# Reading a nanobody interface on GET4

GET4 from Arabidopsis thaliana belongs to the pathway that delivers tail-anchored proteins to the endoplasmic reticulum. The site considered here is mostly helical and mixes charged side chains with hydrophobic patches.

Target sequence: MSRERIKRELPPVQEHIDKLRKVIEEGNYYGALQMYKSISARYVTAQRFSEALDILFSGACIELEHGLVNCGADLAILFVDTLVKAKSPCNDETLDRIRCIFKLFPRVPVPPHLVDVSDDEDVQNLQESLGEARSRVENLTSFLRAAIKWSAEFGGPRTGYPELHAMLGDYLYTECPELDMVRISRHFVRAEDPEKFASMLVNFMGRCYPGEDDLAIARAVLMYLSMGNMKDANFMMDEIKKQAETKNPELSESDLIQFISYLLETLQRDALPLFNMLRVKYKSSIDRDQLLNELLDEIAERFYGVQRKNPLQGMFGDIFKMMG

Starting nanobody: EVQLVESGGGLVQAGGSLRLSCAASGFTFSEEAMGWYRQAPGKQRVVVATILNRGRTRYSNSVKGRFTISRDNAKNTVYLQMNSLKPEDTAVYYCAAGMPFYIRKDYWGQGTQVTVSS

This is the structural model for those sequences.
Amino acid sequence: MSRERIKRELPPVQEHIDKLRKVIEEGNYYGALQMYKSISARYVTAQRFSEALDILFSGACIELEHGLVNCGADLAILFVDTLVKAKSPCNDETLDRIRCIFKLFPRVPVPPHLVDVSDDEDVQNLQESLGEARSRVENLTSFLRAAIKWSAEFGGPRTGYPELHAMLGDYLYTECPELDMVRISRHFVRAEDPEKFASMLVNFMGRCYPGEDDLAIARAVLMYLSMGNMKDANFMMDEIKKQAETKNPELSESDLIQFISYLLETLQRDALPLFNMLRVKYKSSIDRDQLLNELLDEIAERFYGVQRKNPLQGMFGDIFKMMG
Amino acid sequence: EVQLVESGGGLVQAGGSLRLSCAASGFTFSEEAMGWYRQAPGKQRVVVATILNRGRTRYSNSVKGRFTISRDNAKNTVYLQMNSLKPEDTAVYYCAAGMPFYIRKDYWGQGTQVTVSS
């Protein structure tokens, strides 16, 4: 085997791990990073992928534990890149390694009071904190996006492994300085946890963002429907209606929410003319967000076979992969 | 506050059996991978067997077929059944919580001595 002909110069994995831990404990974090990269590359060249993965996993965890988020994330991303090179299957052992790495990323939620700045010193402190938070968000999202892509390519669902979507969606909602509810929702609809997604939306409504509550709900329900997921779309609508009387009683008066209710009934029937009539009747509500029309076009195609005018918009389903 | 307490070590003749236990506290046992490691005199600590939170097991080649790792989440305990013991199995055996190749410093037990006589 090529492994034995090449590997006489490669010591046991534990020897590398022990040596590199010592380098980190001596404070040479960037030197250790370069050594992790160099050593793992030698194992990859020798096609000893399991050993390369062990080294990278150890390095990502140790760097993150010592607070070196950039170094740890770099190794975490390289770990996932190596999974791809090895054609590693999406199995419980590998997912457990990804979970371990994820748990070691620091949790630095954006405090709500930092967005209400009134002093010059507070503005400067906010800018520095936002810069640090954005860097941490970029590191973790890059790692999880790579993991989602890997899972979709090597034995997970085509949309990516649901738990990874849940991890990323929850992180984006709880740890990002700026809320991107469209991006967050795209992950949660792929997470196979509509109960958690509903709870997140109820929490969002409690933050009192004017004019956003009915849009956030409509996006979530239409995203489920565009995937053909009637079950979770109905669950979301029922759960939000149940809780809305407590948090936002005006929601029951929203024309957009009324439209969604009628749409759910219409899609259970062979009723394309009614679908089209609803889109006309509720046009002013639907036009509040261009995304709603795009989702409704996808829904019409899926449920009624209506050909979309521009097939490249469907191919811009890859936009979900870029955003997400 | 993490505690891992091994028990069941001792002196045994070659060909004999021992069962090690590790009682865990201070962390969510059911969510952690667990493992047994051993350190022979003058050698580095090495993995013997691991068990994931969902029950999947892995063994080093030197113990495969002879040793069995198991866990009881209700008792927060991991076990190592060691059969057909050999003198080369003589070592201090450590219980640890976490994935192999990365165990946090506080997630190791104190170790239990296993001595296998000829």

Numbering is sequential along each chain and follows no antibody scheme. The binder's CDR2 loop lies near target Glu93, while CDR3 reaches the helices carrying target Val13 and Phe57. Every structure and outcome here reflects how a predictive model sees the interface, and none was measured. Each variant is compared with its parent, the best design so far.

## Position 58 and the CDR3 loop

What happens with R58Y, which puts an aromatic ring in CDR2? The variant is predicted to bind far worse. Binder Arg58 rests against target Glu93 and forms a salt bridge with it, whereas the tyrosine variant cannot be placed reliably. Losing the positive charge is a plausible cause.

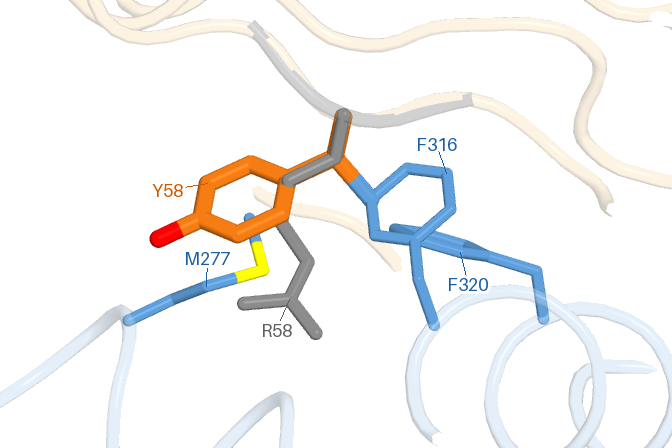
R58Y with the old binder overlaid on the new pose, showing the old side chain in gray, the new in orange and target Met277, Phe316 and Phe320 in blue. These views use one predicted model apiece and draw its polar contacts as dashes; the discussion ignores those that don't recur across predictions.

How does F101Q, a polar substitution in CDR3, fare? It is predicted to impair binding severely. Binder Phe101 lies against target Val13, Ile17 and Asp54, with a backbone hydrogen bond to target Ser58. With glutamine, no dependable complex emerges, perhaps because an amide covers those hydrophobic side chains poorly.

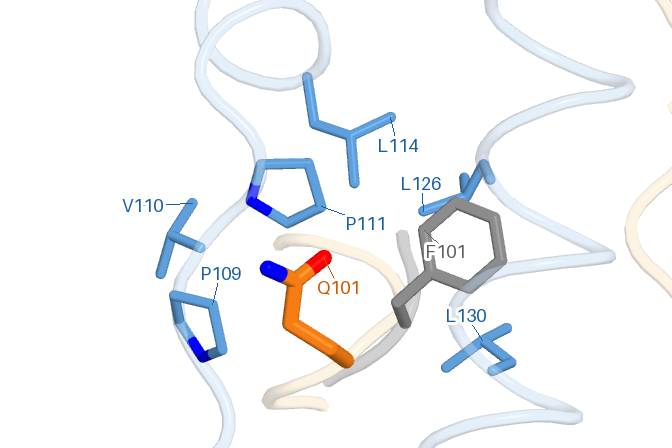
F101Q overlaid, with target Val110, Leu114, Leu126 and Leu130.

What about lysine at position 58, R58K? This variant is predicted to bind far better and becomes the parent. Binder Lys58 keeps the salt bridge to target Glu93 without arginine's close packing. Alongside the tyrosine result, this suggests that charge matters and that a compact amine fits best, though the contacts do not explain so large a gain.

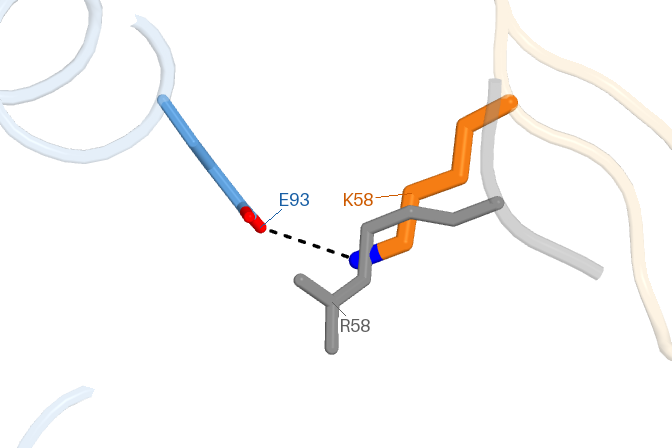
R58K with target Glu93.

Suppose F101W enlarges the ring at position 101: what then? Predicted binding is much worse. Phenylalanine's fit against target Val13 and Ile17 gives way to an uncertain placement. Since glutamine also fares badly, this spot seems to select for size and shape as well as hydrophobicity.

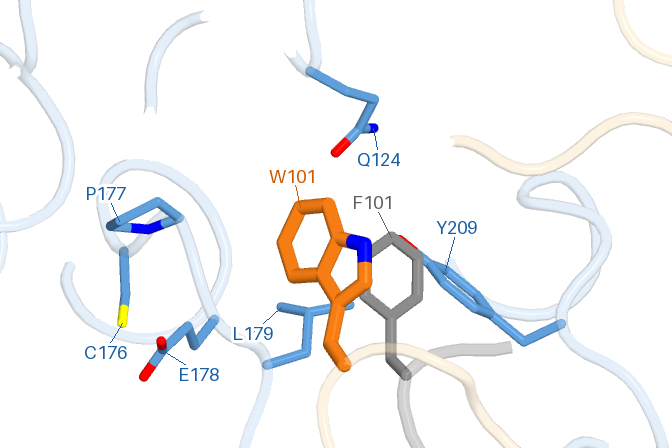
F101W overlaid, with target Gln124, Pro177, Leu179 and Tyr209.

What does Y102L do next door? The mutation is predicted to impair binding greatly. Binder Tyr102 contacts target Phe57, Cys61, Ile62, Cys100 and Leu104, and both touches and hydrogen-bonds to target Glu65. The leucine variant has no trustworthy pose, possibly because it lacks both the broad ring and the hydroxyl.

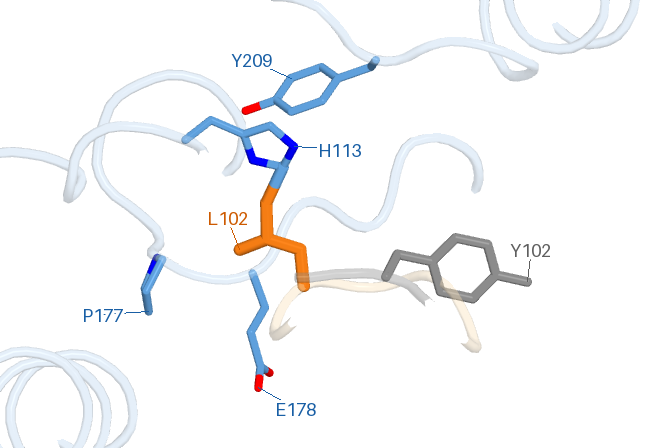
Y102L overlaid, with target His113, Pro177, Glu178 and Tyr209.

How does the binder respond to P100A? It is predicted to bind far worse. Binder Pro100 only grazes target Phe57, yet alanine leaves the whole docking uncertain. Direct contact explains little here; proline's constrained backbone may hold the neighboring aromatic residues in position.

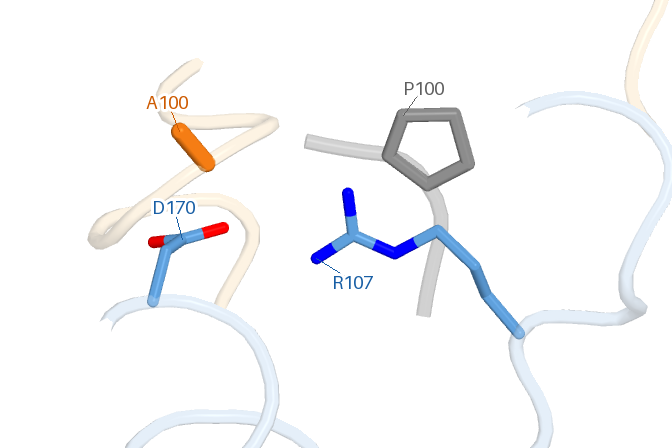
P100A overlaid, with target Arg107 and Asp170.

And a charged residue there, P100D? This too is predicted to impair binding sharply. The light touch on target Phe57 is again replaced by an unreliable placement. Because neutral alanine also suffers, the missing proline is a simpler explanation than the added charge.

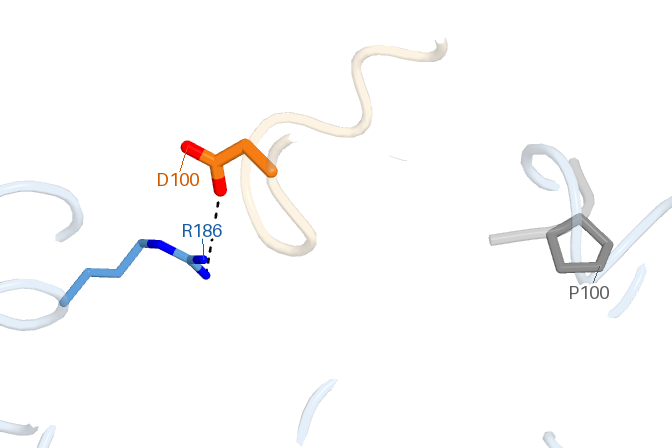
P100D overlaid, with target Arg186.

## The CDR2 loop and the flanks of CDR3

What follows from N53T, an exchange of small polar residues? The variant is predicted to bind better and takes over as parent. Binder Asn53 has no consistent partner, but Thr53 nestles against target Asp96 and hydrogen-bonds to it through both backbone and side chain. Threonine's branched shape may position these groups well.

Elsewhere, binder Glu31 gains a backbone hydrogen bond and Glu32 a salt bridge, both with target Lys103. Binder Leu52 gains contact with target Glu93, while binder Met99 leaves target Cys100.

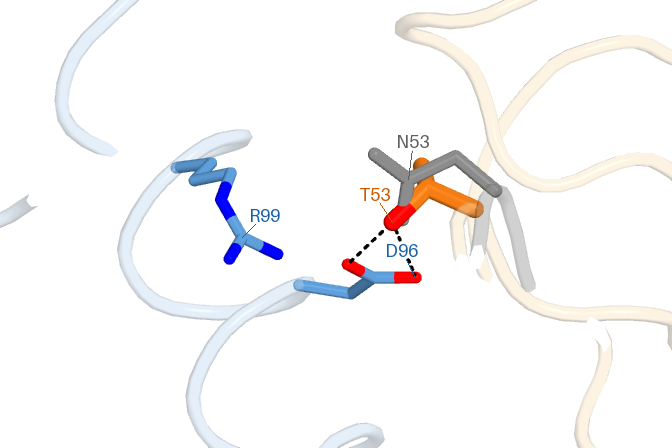
N53T overlaid, with target Asp96 and Arg99.

What if asparagine returns alongside a new CDR3 tyrosine, in T53N/R104Y? Together they are predicted to impair binding heavily. In the parent, Thr53 bonds to target Asp96, while binder Arg104 just brushes target Leu104; the variant cannot be docked with confidence. Losing threonine probably contributes, but the effect of R104Y is not isolated.

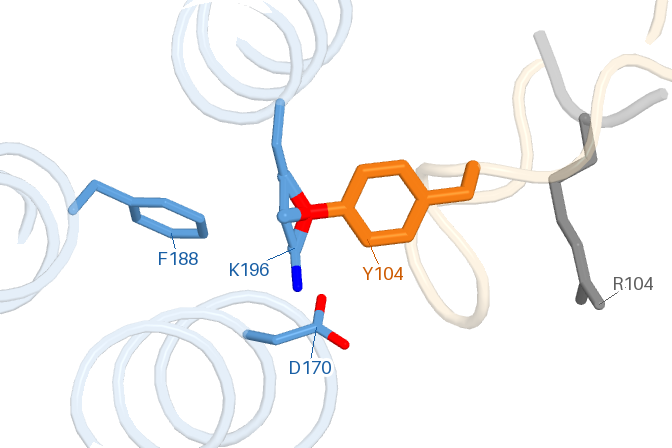
R104Y overlaid, with target Asp170, Phe188 and Lys196.

Where does L52Y/I103Q leave the binder? It is predicted to bind slightly worse. Binder Tyr52 keeps leucine's contacts with target Glu93 and Asp96 but loses Asp92. Binder Gln103 skims target Arg21, where isoleucine had no steady contact.

Binder Arg54, Arg56 and Met99 gain packing against target Tyr161, Asp92 and Arg97, respectively. However, the Glu31 backbone bond and Glu32 salt bridge to target Lys103 disappear, as does packing between binder Lys58 and target Glu93. These losses may narrowly outweigh the gains, and neither mutation can be blamed alone.

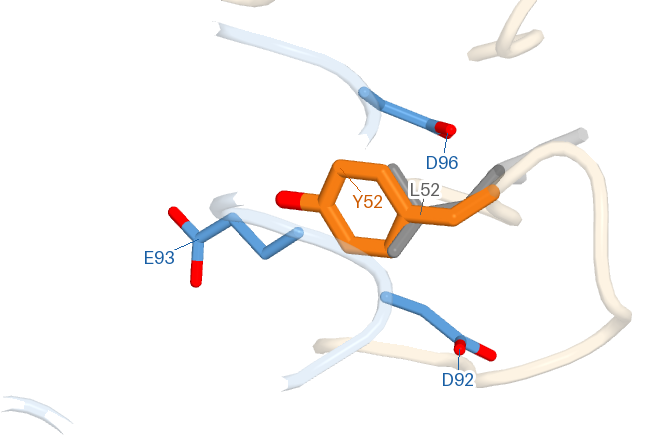
L52Y with target Asp92, Glu93 and Asp96.

How does L52F/R56S compare? The pair is predicted to improve binding, and both mutations pass into the parent. Binder Phe52 lies against target Asp92 and Glu93, giving up leucine's contact with Asp96. Where binder Arg56 hardly reached target Asn91 and Asp92, Ser56 sits against Asp92 and hydrogen-bonds to it.

Binder Arg54 also gains packing with target Tyr161, and binder Met99 with target Glu93. A short hydroxyl side chain may suit this acidic surface, but the credit belongs to the pair.

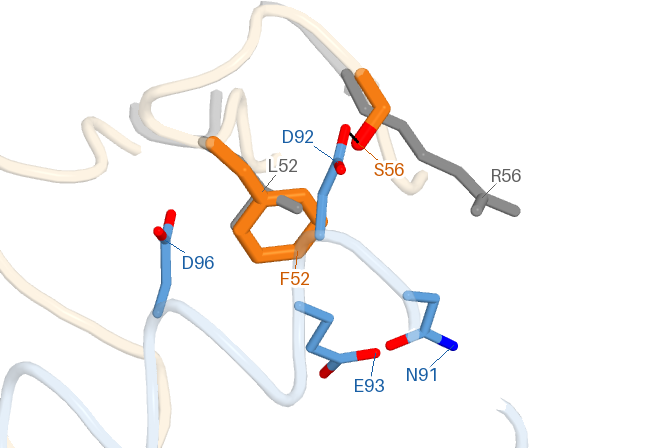
L52F/R56S with target Asn91, Asp92, Glu93 and Asp96.

What comes of changing charges in both loops with R54E/M99R? The variant is predicted to bind much worse. Although near target Arg99, binder Arg54 forms salt bridges with target Asp96 and Glu163, hydrogen-bonds to Tyr161, and lies along Asp92, Leu95 and Tyr161. Binder Met99 contacts target Phe57, Glu93 and Asp96.

No reliable pose remains after the change. Glutamate could be repelled by the acidic patch, and arginine could fit poorly beside target Phe57, but these effects cannot be separated.

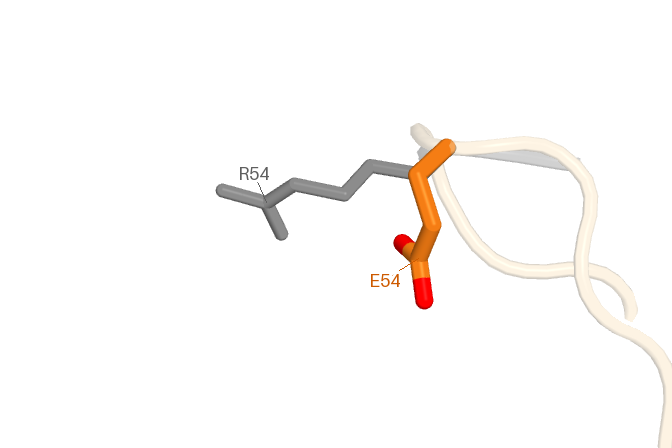
R54E overlaid, with no target residue near enough to draw.

What does a longer, positive side chain do in S56K? Predicted binding is essentially unchanged, so the parent keeps serine. Binder Lys56 still touches target Asp92 but loses the hydrogen bond, and binder Phe52 loses contact with that aspartate. Binder framework residues Gln44, Val47 and Ser60 meet target Pro11, Leu10 and Glu9, respectively, which may compensate. Serine's hydrogen bond therefore seems dispensable.

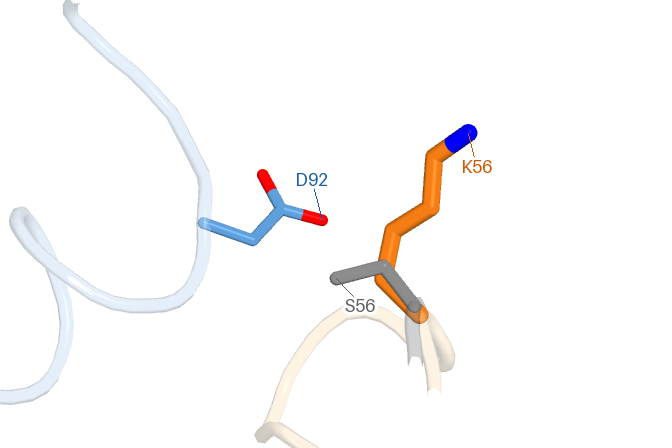
S56K with target Asp92.

And how does R54Y/S56R behave? It is predicted to impair binding by a wide margin. Binder Tyr54 contacts target Asp92, Glu93 and Asp96 and hydrogen-bonds to the Glu93 backbone, but arginine's salt bridges and its hold on target Tyr161 are gone. Binder Arg56 trades serine's contacts with target Asp92 for a salt bridge to Glu93.

Binder Phe52 loses its packing, and binder Glu31 its backbone bond to target Lys103. In the framework, Val46 meets target Glu9 and Ser62 bonds to target Arg8, but binder Arg38 approaches that same positive residue. Both variants lacking Arg54 fare badly, suggesting that it matters, though neither changes it alone.

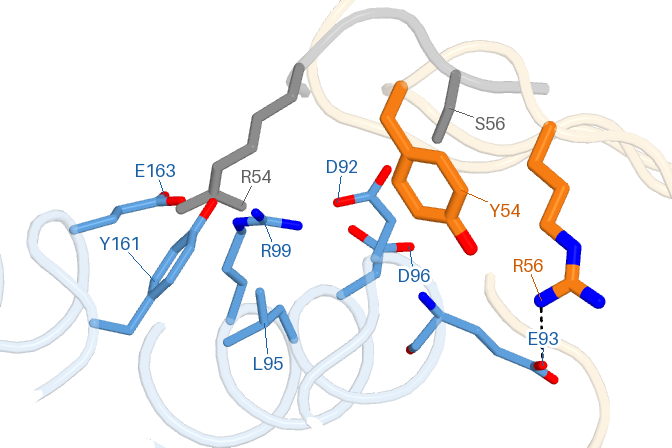
R54Y/S56R with target Asp92, Glu93, Asp96, Tyr161 and Glu163.

## The whole interface

The best design of the series carries L52F/N53T/R56S/R58K. It is predicted to bind far better than the start, with a confidently modelled interface.

Final sequence: EVQLVESGGGLVQAGGSLRLSCAASGFTFSEEAMGWYRQAPGKQRVVVATIFTRGSTKYSNSVKGRFTISRDNAKNTVYLQMNSLKPEDTAVYYCAAGMPFYIRKDYWGQGTQVTVSS

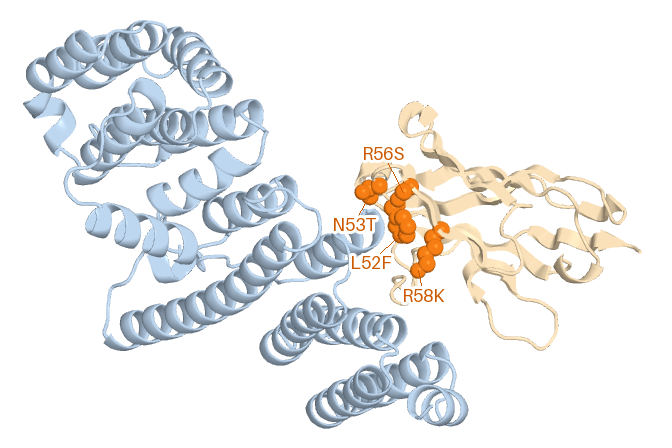
The final complex, with GET4 in pale blue, the nanobody in pale orange and the side chains differing from the start as orange spheres.

So what does GET4 want from a binder? In CDR2, the predictions favor positive charges and hydrogen-bond donors facing the target's acids: Lys58 at target Glu93, Thr53 at target Asp96, and Arg54 between target Asp96 and Glu163. Binder Phe52 and Ser56 are favored together beside target Asp92, with lysine tolerated at 56. In CDR1, Glu31 and Glu32 pair with target Lys103, though neither is varied here.

In CDR3, the predictions favor keeping Pro100, Phe101 against target Val13 and Ile17, and Tyr102 across the patch around target Phe57 and Glu65, with binder Met99 alongside. They disfavor replacing the proline, making position 101 polar or bulkier, shrinking Tyr102 to leucine, placing tyrosine at 58, and combinations that remove the positive charge at 54.